Substitutions in a nanobody against ribosomal protein uL3

The target was uL3, a protein of the large ribosomal subunit, from Corynebacterium efficiens. The site lay mostly on strands, where hydrophobic side chains and exposed backbone sat beside several charged residues.

Target sequence: MSENEIKGILGTKLGMTQIFDEENRVIPVTVVEAGPCVVSQIRTVETDGYNAIQIAYGEIDPRKVNQPLTGHFKKAGVTPRRHVTEIRMDDVSGYEVGQDVTVEIFNDVKFVDVTGTSKGKGYAGAMKRHGFAGQGAGHGNQAAHRRVGGIGAAATPGRIFKGKRMAGRMGNDRVTTQNLKVQKIDADANLILIKGAIPGNRGGIVTVKTAVKGGAHA

Starting nanobody: QVQLVESGGGMVQPGGSLRLSCAASGFTFSHSTMSWVRRAPGKGPEWVSTIGFLFSTTYYADSVKGRFTISRDNAKNTLYLQMNSLKPEDTALYYCAREDPFTDAPEPEIHWGQGTQVTVSS

The two are predicted to dock like this:
């Protein structure tokens, strides 16, 4: 029970690279700059009907913060952040508002679930790798065009395979890849190396959480 | 705009030492692979040393191993090359170079500085 404590952080997908494991085999990893985040609010069953921490990440232009959000961050005693999410968990007693959340929370975690945050303003689909989609250099087309859904992005713009949800810009483009192995953490640099690919574009915001099914079936 | 400005070159006698610096701006220094490359008179570019962004792993050309030390200070956005036991063959224009370490980057981009001259002569 305590070893399976839910932990979560917001971060930025930096890109993919290769590292070597203990057997000198090449492992493709995604590098994520994870946090630092700050706890901006704590939800409890008594007050809110469920337990969660709200974490905030990323510098923000003050002109982009509306009046209620400005008050929210001031009440919490922290500077405003661009990205906010809740991490639902069984026990929030170890957290305080204003507390920093860093990548070190994953030092004991072997597997994570990674959620990509909404489509970026970047490329249509497979454009993030030149040549993969053939006409990947074509610009100005569907910035929301995605390879999501397992169909080769080069074959189709992507807007018709996941129905209206893929075409939506209301945050319905969240994709979670589950049970990814944590290969290494660099706490001084706020980096987490996750085996394989994760959702989202380079520079996109991701949420990294302890895996729901990790270790349970190992 | 990426900028790389090398300094610390000069004239030195064989056996002497120099420390080159490369001041970087316009990109996230701590997320980049950094290298030193030199060009001797009448020759093409020769790779000297590289320092990775992950775990500060360092690599050296055989001709400089044991004499040169690459390092970086991410807080100051500065790359260094400590050159000891200099030989006349080390005479060259030394360039700082930056490249994106990620395999899923757009077309590879290598950014170069203007270079700093190192002359080793008796």
């Amino acid at each position: 029970m305590s070893e399976n404590e839910i932990k979560g952080i917001l971060g930025t997908k930096l890109g993919m690279t290769q590292i070597f494991d203990e057997e000198n085999r090449v492992i493709p990893v995604t590098v994520v700059e994870a946090g630092p985040c700050v706890v901006s609010q704590i939800r409890t069953v008594e007050t809110d009907g469920y337990n969660a921490i709200q974490i905030a990440y990323g510098e923000i232009d003050p002109r982009k913060v509306n009046q209620p959000l400005t008050g929210h961050f001031k009440k919490a005693g922290v500077t405003p952040r661009r990205h906010v999410t809740e991490i639902r968990m069984d026990d929030v007693s170890g957290y305080e508002v204003g507390q920093d959340v860093t990548v070190e929370i994953f030092n004991d975690v072997k597997f994570v679930d990674v959620t990509g945050t909404s489509k970026g303003k970047g490329y249509a689909g497979a454009m993030k790798r030149h040549g993969f989609a053939g006409q990947g250099a074509g610009h100005g087309n569907q910035a929301a065009h995605r390879r999501v859904g397992g169909i080769g992005a080069a074959a189709t713009p992507g807007r018709i395979f996941k129905g209206k949800r893929m075409a939506g810009r209301m945050g319905n483009d969240r994709v979670t890849t589950q049970n990814l192995k944590v290969q290494k953490i660099d706490a001084d640099a706020n980096l987490i190396l996750i085996k394989g690919a994760i959702p989202g574009n380079r520079g996109g915001i991701v949420t990294v959480k302890t895996a729901v099914k990790g270790g349970a079936h190992a | 705009q990426v900028q790389l400005v090398e300094s610390g070159g000069g004239m030195v006698q064989p056996g002497g030492s120099l420390r080159l610096s490369c001041a970087a701006s316009g990109f996230t220094f701590s997320h980049s692979t950094m290298s030193w490359v030199r060009r001797a008179p009448g020759k093409g570019p020769e790779w000297v040393s590289t320092i990775g962004f992950l775990f500060s792993t360092t690599y050296y050309a055989d001709s400089v191993k044991g004499r040169f030390t690459i390092s970086r200070d991410n807080a100051k956005n500065t790359l260094y090359l400590q050159m000891n036991s200099l030989k006349p063959e080390d005479t060259a224009l030394y360039y700082c170079a930056r490249e994106d370490p990620f395999t899923d980057a757009p077309e590879p981009e290598i950014h170069w500085g203007q270079g700093t001259q190192v002359t080793v002569s008796s």

Residues were numbered sequentially along each chain, with no antibody numbering scheme. Every structure and binding outcome here came from computation, not from experiment.

Round 1 made His31Tyr/Pro101Asp/Thr103Ile in the binder. His31 in CDR1 had rested on target Leu14, while in CDR3 Pro101 grazed target Thr17 and Thr103 hydrogen-bonded to the backbone of target Met16. The variant scored below the starting design. Tyr31 bonded to target Glu33, and CDR3 reached target Gly150, but CDR2 lost packing against target Val31 and Leu193, which may have outweighed the gains.

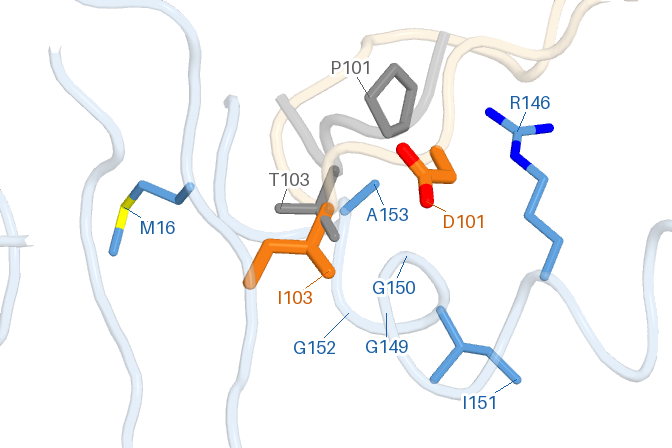
Thr103Ile and Pro101Asp near target Met16, Arg146 and Gly150, with old side chains gray, new ones orange and target residues blue. The close-ups each come from a single predicted structure, whose polar contacts are dashed; the text counts only contacts that most of the models share.

Round 2 tried His31Ile/Phe55Tyr/Thr103Leu, again changing the residues on target Leu14 and Met16, along with Phe55 in CDR2, which lay against target Lys184 and Leu193. Predicted affinity was far lower. No reliable pose emerged to explain why.

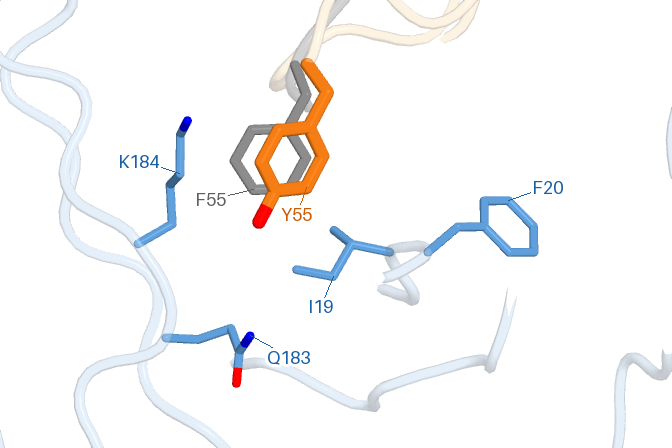
Phe55Tyr with target Ile19, Phe20 and Lys184.

Round 3 tested Phe102Pro in CDR3, where the ring had nestled among target Leu14, Gly15, Met16, Val31 and Arg202. Computed binding went down sharply, and the binder could not be placed with confidence. Losing a large hydrophobic anchor was the likely cause.

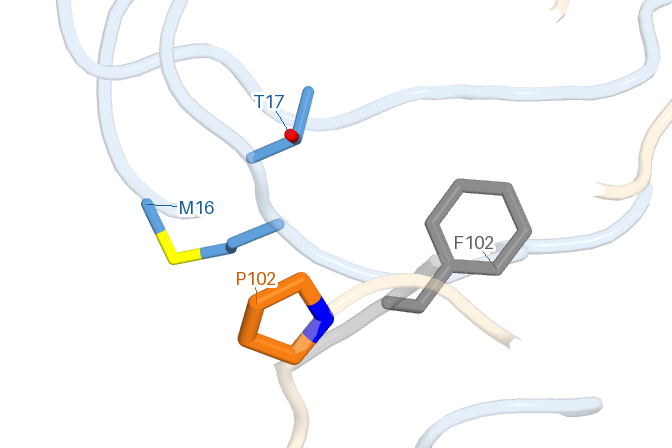
Phe102Pro with target Met16 and Thr17.

Round 4 introduced Thr103Trp, enlarging the residue bonded to target Met16. Predicted affinity was about the same. Trp103 kept the bond between backbones and spread over target Thr17, Gln18 and His130, among others. The pose shifted and binder Asp104 lost its packing, perhaps cancelling the benefit.

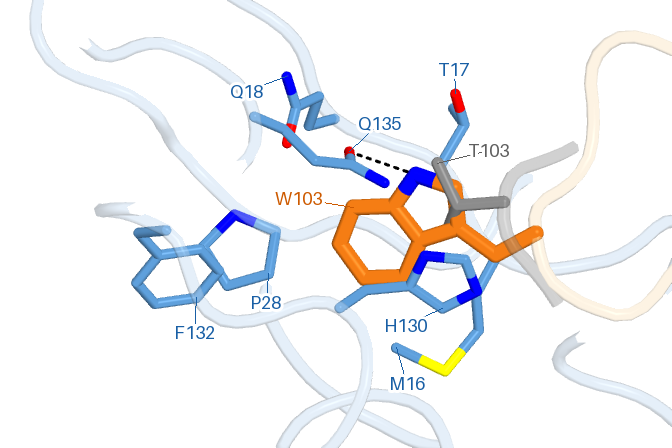
Thr103Trp with target Met16, Gln18, Pro28 and His130.

Round 5 combined Phe53Trp/Ala105Gly/Glu107Asp. Phe53 in CDR2 had leaned on target Val31; in CDR3, Ala105 brushed target Arg202 and Glu107 had no lasting contact. The combination underperformed in silico. Its placement was uncertain, leaving the cause unresolved.

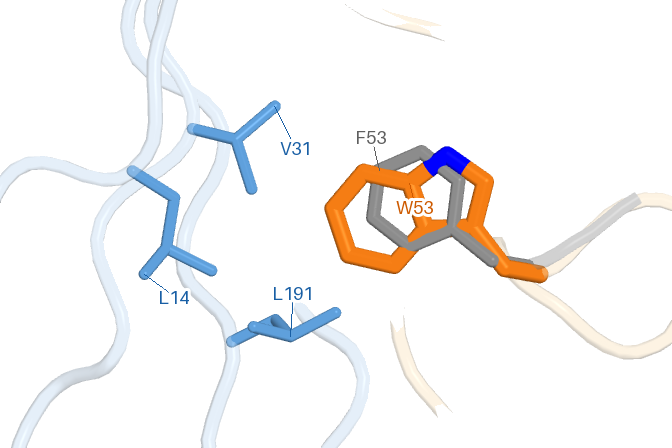
Phe53Trp with target Leu14, Val31 and Leu191.

Round 6 made Glu107Asn, removing a charge that had no steady partner on the target. Computed binding was essentially unchanged. Asn107 only skimmed target Arg129 in a shifted pose, suggesting a peripheral position.

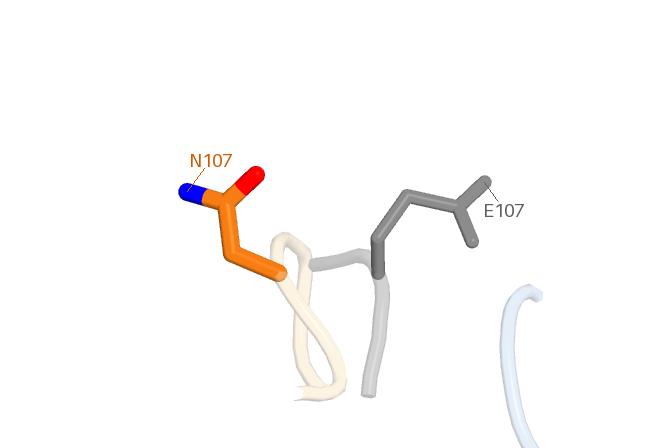
Glu107Asn, with no target residue near enough to draw.

In round 7, Phe102Ser put a small polar group in place of the ring lying on target Leu14 and Val31. The design scored far below the start and had no dependable pose. Serine presumably could not cover that hydrophobic surface.

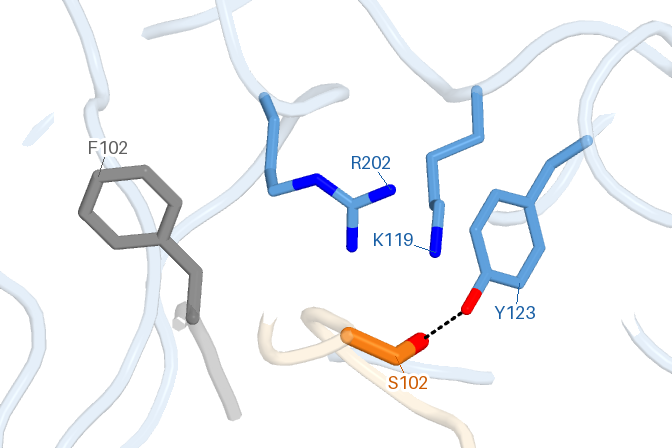
Phe102Ser with target Lys119, Tyr123 and Arg202.

Round 8 tried Thr103Leu, removing the hydroxyl bonded to the backbone of target Met16. It performed about as well as the start in silico. Leu103 retained the main-chain bond and lay against target Thr17 and Gln18, so the hydroxyl appeared replaceable.

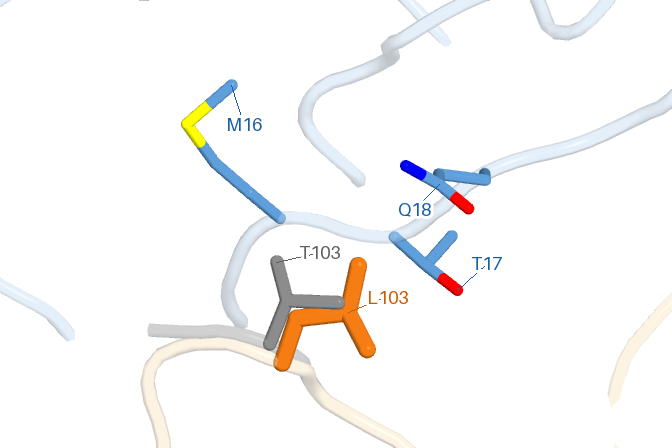
Thr103Leu with target Met16, Thr17 and Gln18.

Round 9 isolated Phe55Tyr, adding a hydroxyl to the ring on target Lys184 and Leu193. The modelled interface deteriorated. Tyr55 stayed on Lys184 and bonded through its backbone to target Asp186, but left Leu193. A more polar ring may have suited that leucine less well.

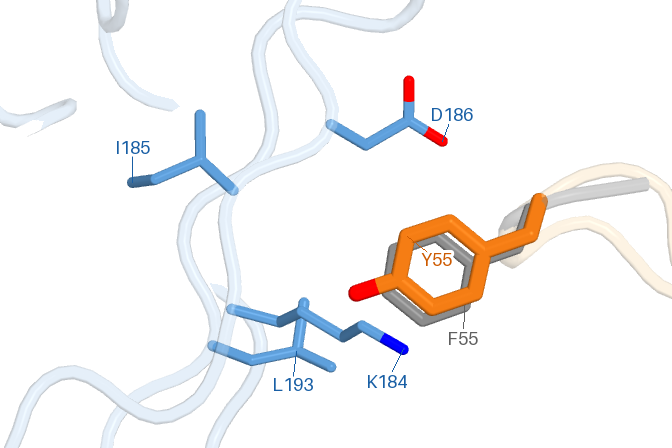
Phe55Tyr with target Lys184, Asp186 and Leu193.

Round 10 brought Ser56Gly/Glu99Leu/Thr103Ile. Neither Ser56 in CDR2 nor Glu99 in CDR3 had touched the target consistently, whereas Thr103 held target Met16. Predicted affinity was lower. Ile103 kept the backbone bond and contacted target Met16 and Thr17, but binder Phe55 slipped off target Leu193. No single substitution could be blamed.

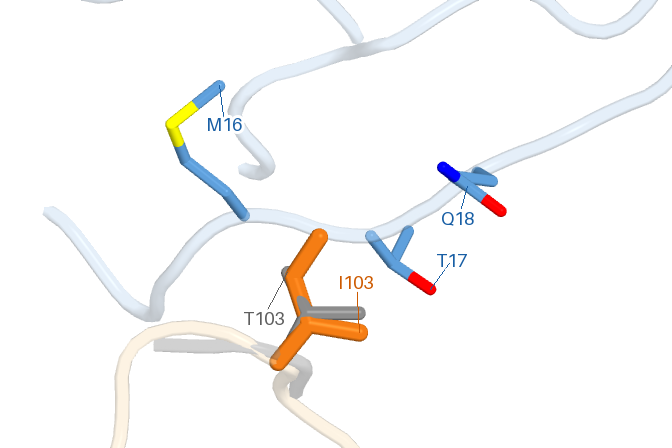
Thr103Ile with target Met16, Thr17 and Gln18.

Round 11 used Phe102Ala to trim the side chain between target Leu14, Val31 and Arg202 to a methyl group. It underperformed heavily in silico, with no trustworthy pose. Since proline, serine and alanine fared alike, the missing ring was the simplest explanation.

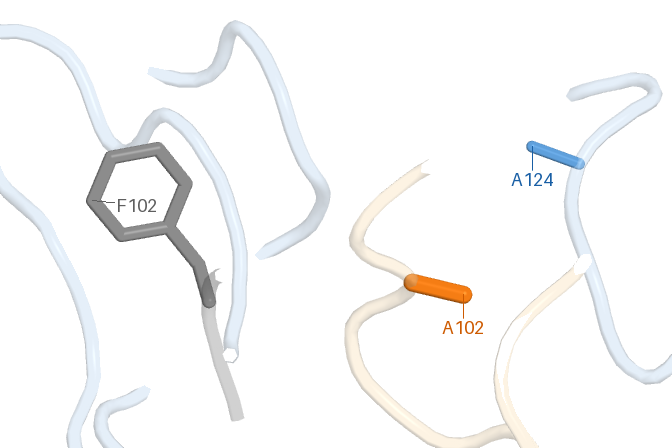
Phe102Ala with target Ala124.

Round 12 tested His31Ile/Ala105Ser/Pro108Ser. His31 had touched target Leu14, Ala105 had grazed target Arg202, and Pro108 in CDR3 had no stable contact. Computed binding went down. Ile31 remained on Leu14 and Ser105 bonded to Arg202, but binder Phe53 and Leu54 left target Val31 and Leu193, a possibly costly loss also seen in round 1.

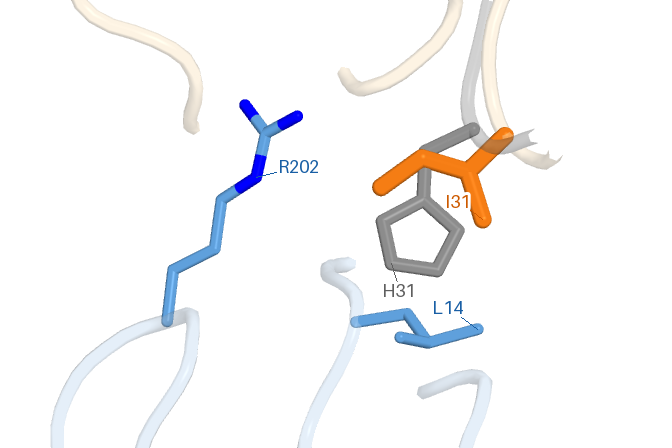
His31Ile with target Leu14 and Arg202.

Round 13 made Phe53Tyr/Phe55Glu/Asp104Glu. The phenylalanines had covered target Val31, Lys184 and Leu193, while Asp104 in CDR3 sat against target Gly15, Met16 and Arg202. Predicted affinity was much lower, and no convincing pose was found. Putting a charge on a hydrophobic patch was a plausible cause, though untested alone.

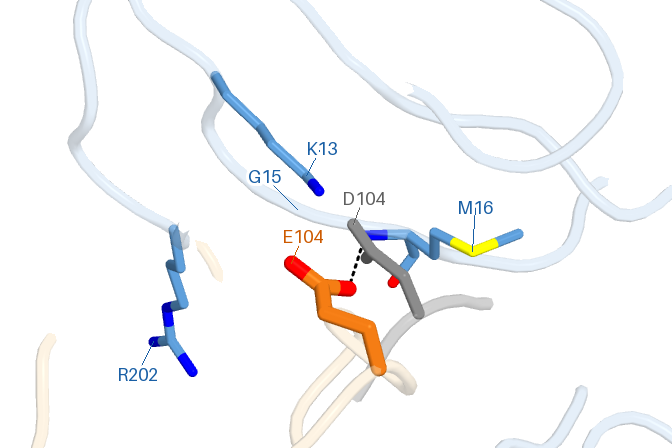
Asp104Glu with target Gly15, Met16 and Arg202.

Round 14 introduced Ser30Arg in CDR1, where serine had made no steady contact. The variant outperformed the start in silico and became the best design so far. Arg30 formed a salt bridge with target Glu33, and in the shifted pose binder His31 hydrogen-bonded to it too. The long, positive side chain probably reached a charge that serine could not.

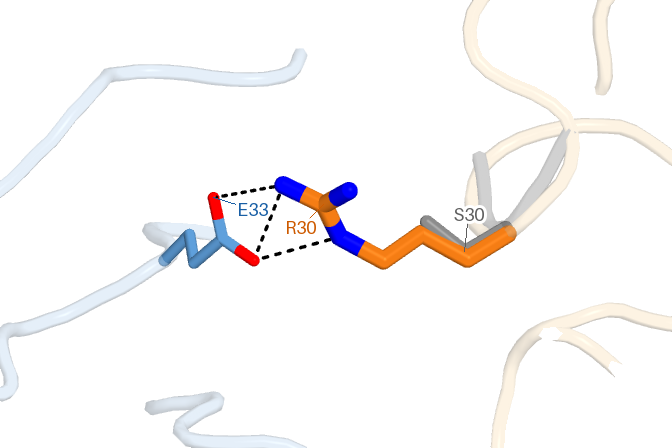
Ser30Arg with target Glu33.

Round 15 added Gly52Ser/Ser56Gly/Thr103Ile to that design. The two CDR2 residues had lacked steady contacts, and Thr103 had bonded to target Met16. The modelled interface improved slightly, and all three were carried forward. Ile103 kept the backbone bond and pressed against Met16, while Ser52 and Gly56 found no regular partner. That packing may have helped, but Thr103Ile had also appeared in two lower-scoring combinations and was never tested alone.

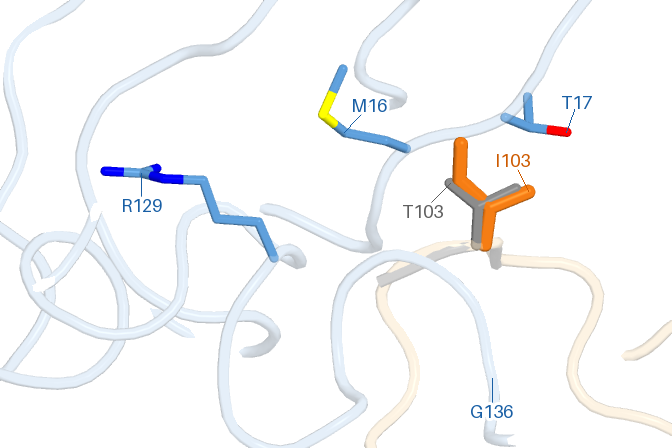
Thr103Ile with target Met16, Thr17 and Arg129.

Round 16 tried Asp104Glu alone, lengthening the acid that touched target Gly15 and Arg202 and bonded to the backbone of target Met16. Computed binding went up, making this the best design so far. Glu104 had the same partners, so the contacts did not explain the gain, although extra reach may have eased the fit. Round 13 had thus said little about this substitution by itself.

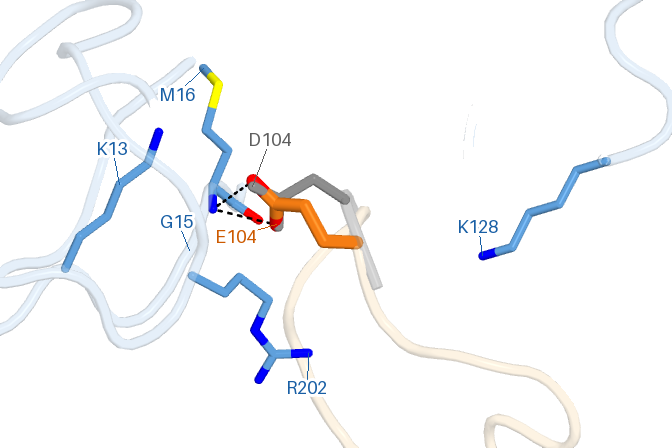
Asp104Glu with target Lys13, Gly15, Met16 and Arg202.

Round 17 reversed the charge beside target Met16 and Arg202 with Glu104Arg. It scored below the best design so far. Arg104 lost the glutamate's contacts and ended up near the positive target Lys119, suggesting that this basic neighborhood disfavored another positive charge.

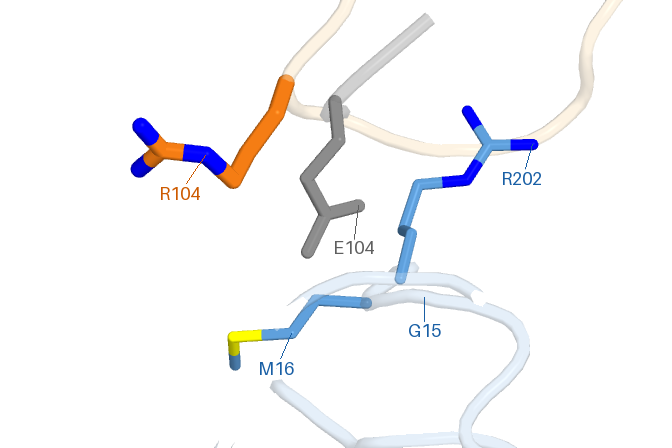
Glu104Arg with target Gly15, Met16 and Arg202.

Round 18 combined His31Leu/Phe102Trp/Glu104Ser. His31 had engaged target Leu14 and Glu33, while Phe102 and Glu104 shared target Gly15, Met16 and Arg202. Predicted affinity was lower than for the best design so far. Trp102 preserved the ring's contacts and Ser104 bonded to Arg202, but Leu31 could not bond to Glu33, and binder Asp100 lost its salt bridge to Arg202. These polar losses may have contributed.

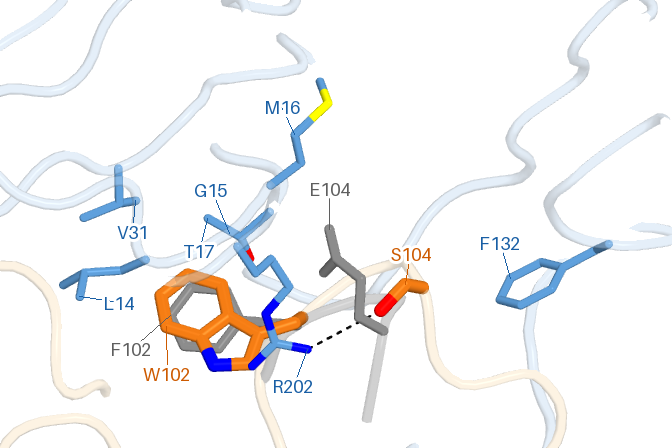
Phe102Trp and Glu104Ser with target Leu14, Met16, Val31 and Arg202.

The best design overall came from round 16 and carried Ser30Arg/Gly52Ser/Ser56Gly/Thr103Ile/Asp104Glu. Its predicted affinity was far higher than the start's, and its interface was modelled with moderate confidence.

Final nanobody: QVQLVESGGGMVQPGGSLRLSCAASGFTFRHSTMSWVRRAPGKGPEWVSTISFLFGTTYYADSVKGRFTISRDNAKNTLYLQMNSLKPEDTALYYCAREDPFIEAPEPEIHWGQGTQVTVSS

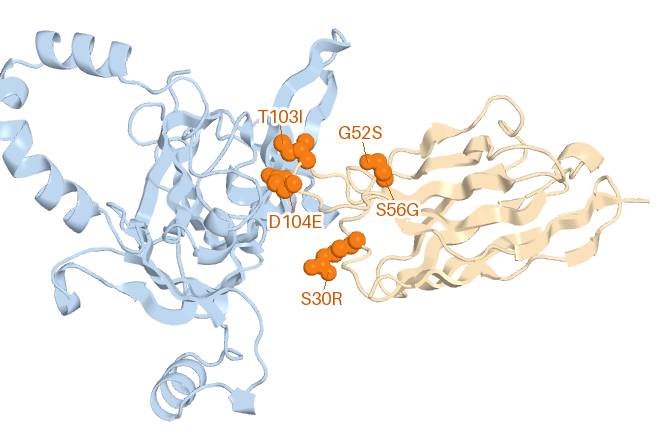
The final complex, with the target pale blue, the binder pale orange and side chains that differ from the start as orange spheres.

Against this target, the predictions favored a CDR3 built around an aromatic anchor, Phe102, on target Leu14, Gly15, Met16 and Val31. They favored acids on either side, with Asp100 bridging to target Arg202 and glutamate at 104 bonding to the backbone of target Met16. Binder position 103 also held Met16 through its own backbone and accepted several side chains. In CDR2, the preference was for hydrophobic residues at 53 to 55, covering target Val31, Leu191, Leu193 and the strand around Lys184. In CDR1, it was for a long positive side chain at 30 and a hydrogen-bonding histidine at 31, both facing target Glu33.

The predictions disfavored small residues or proline at binder position 102, tyrosine at 55 and arginine at 104. Variants that gained contacts elsewhere on the target while loosening CDR2's hydrophobic packing brought no computed benefit.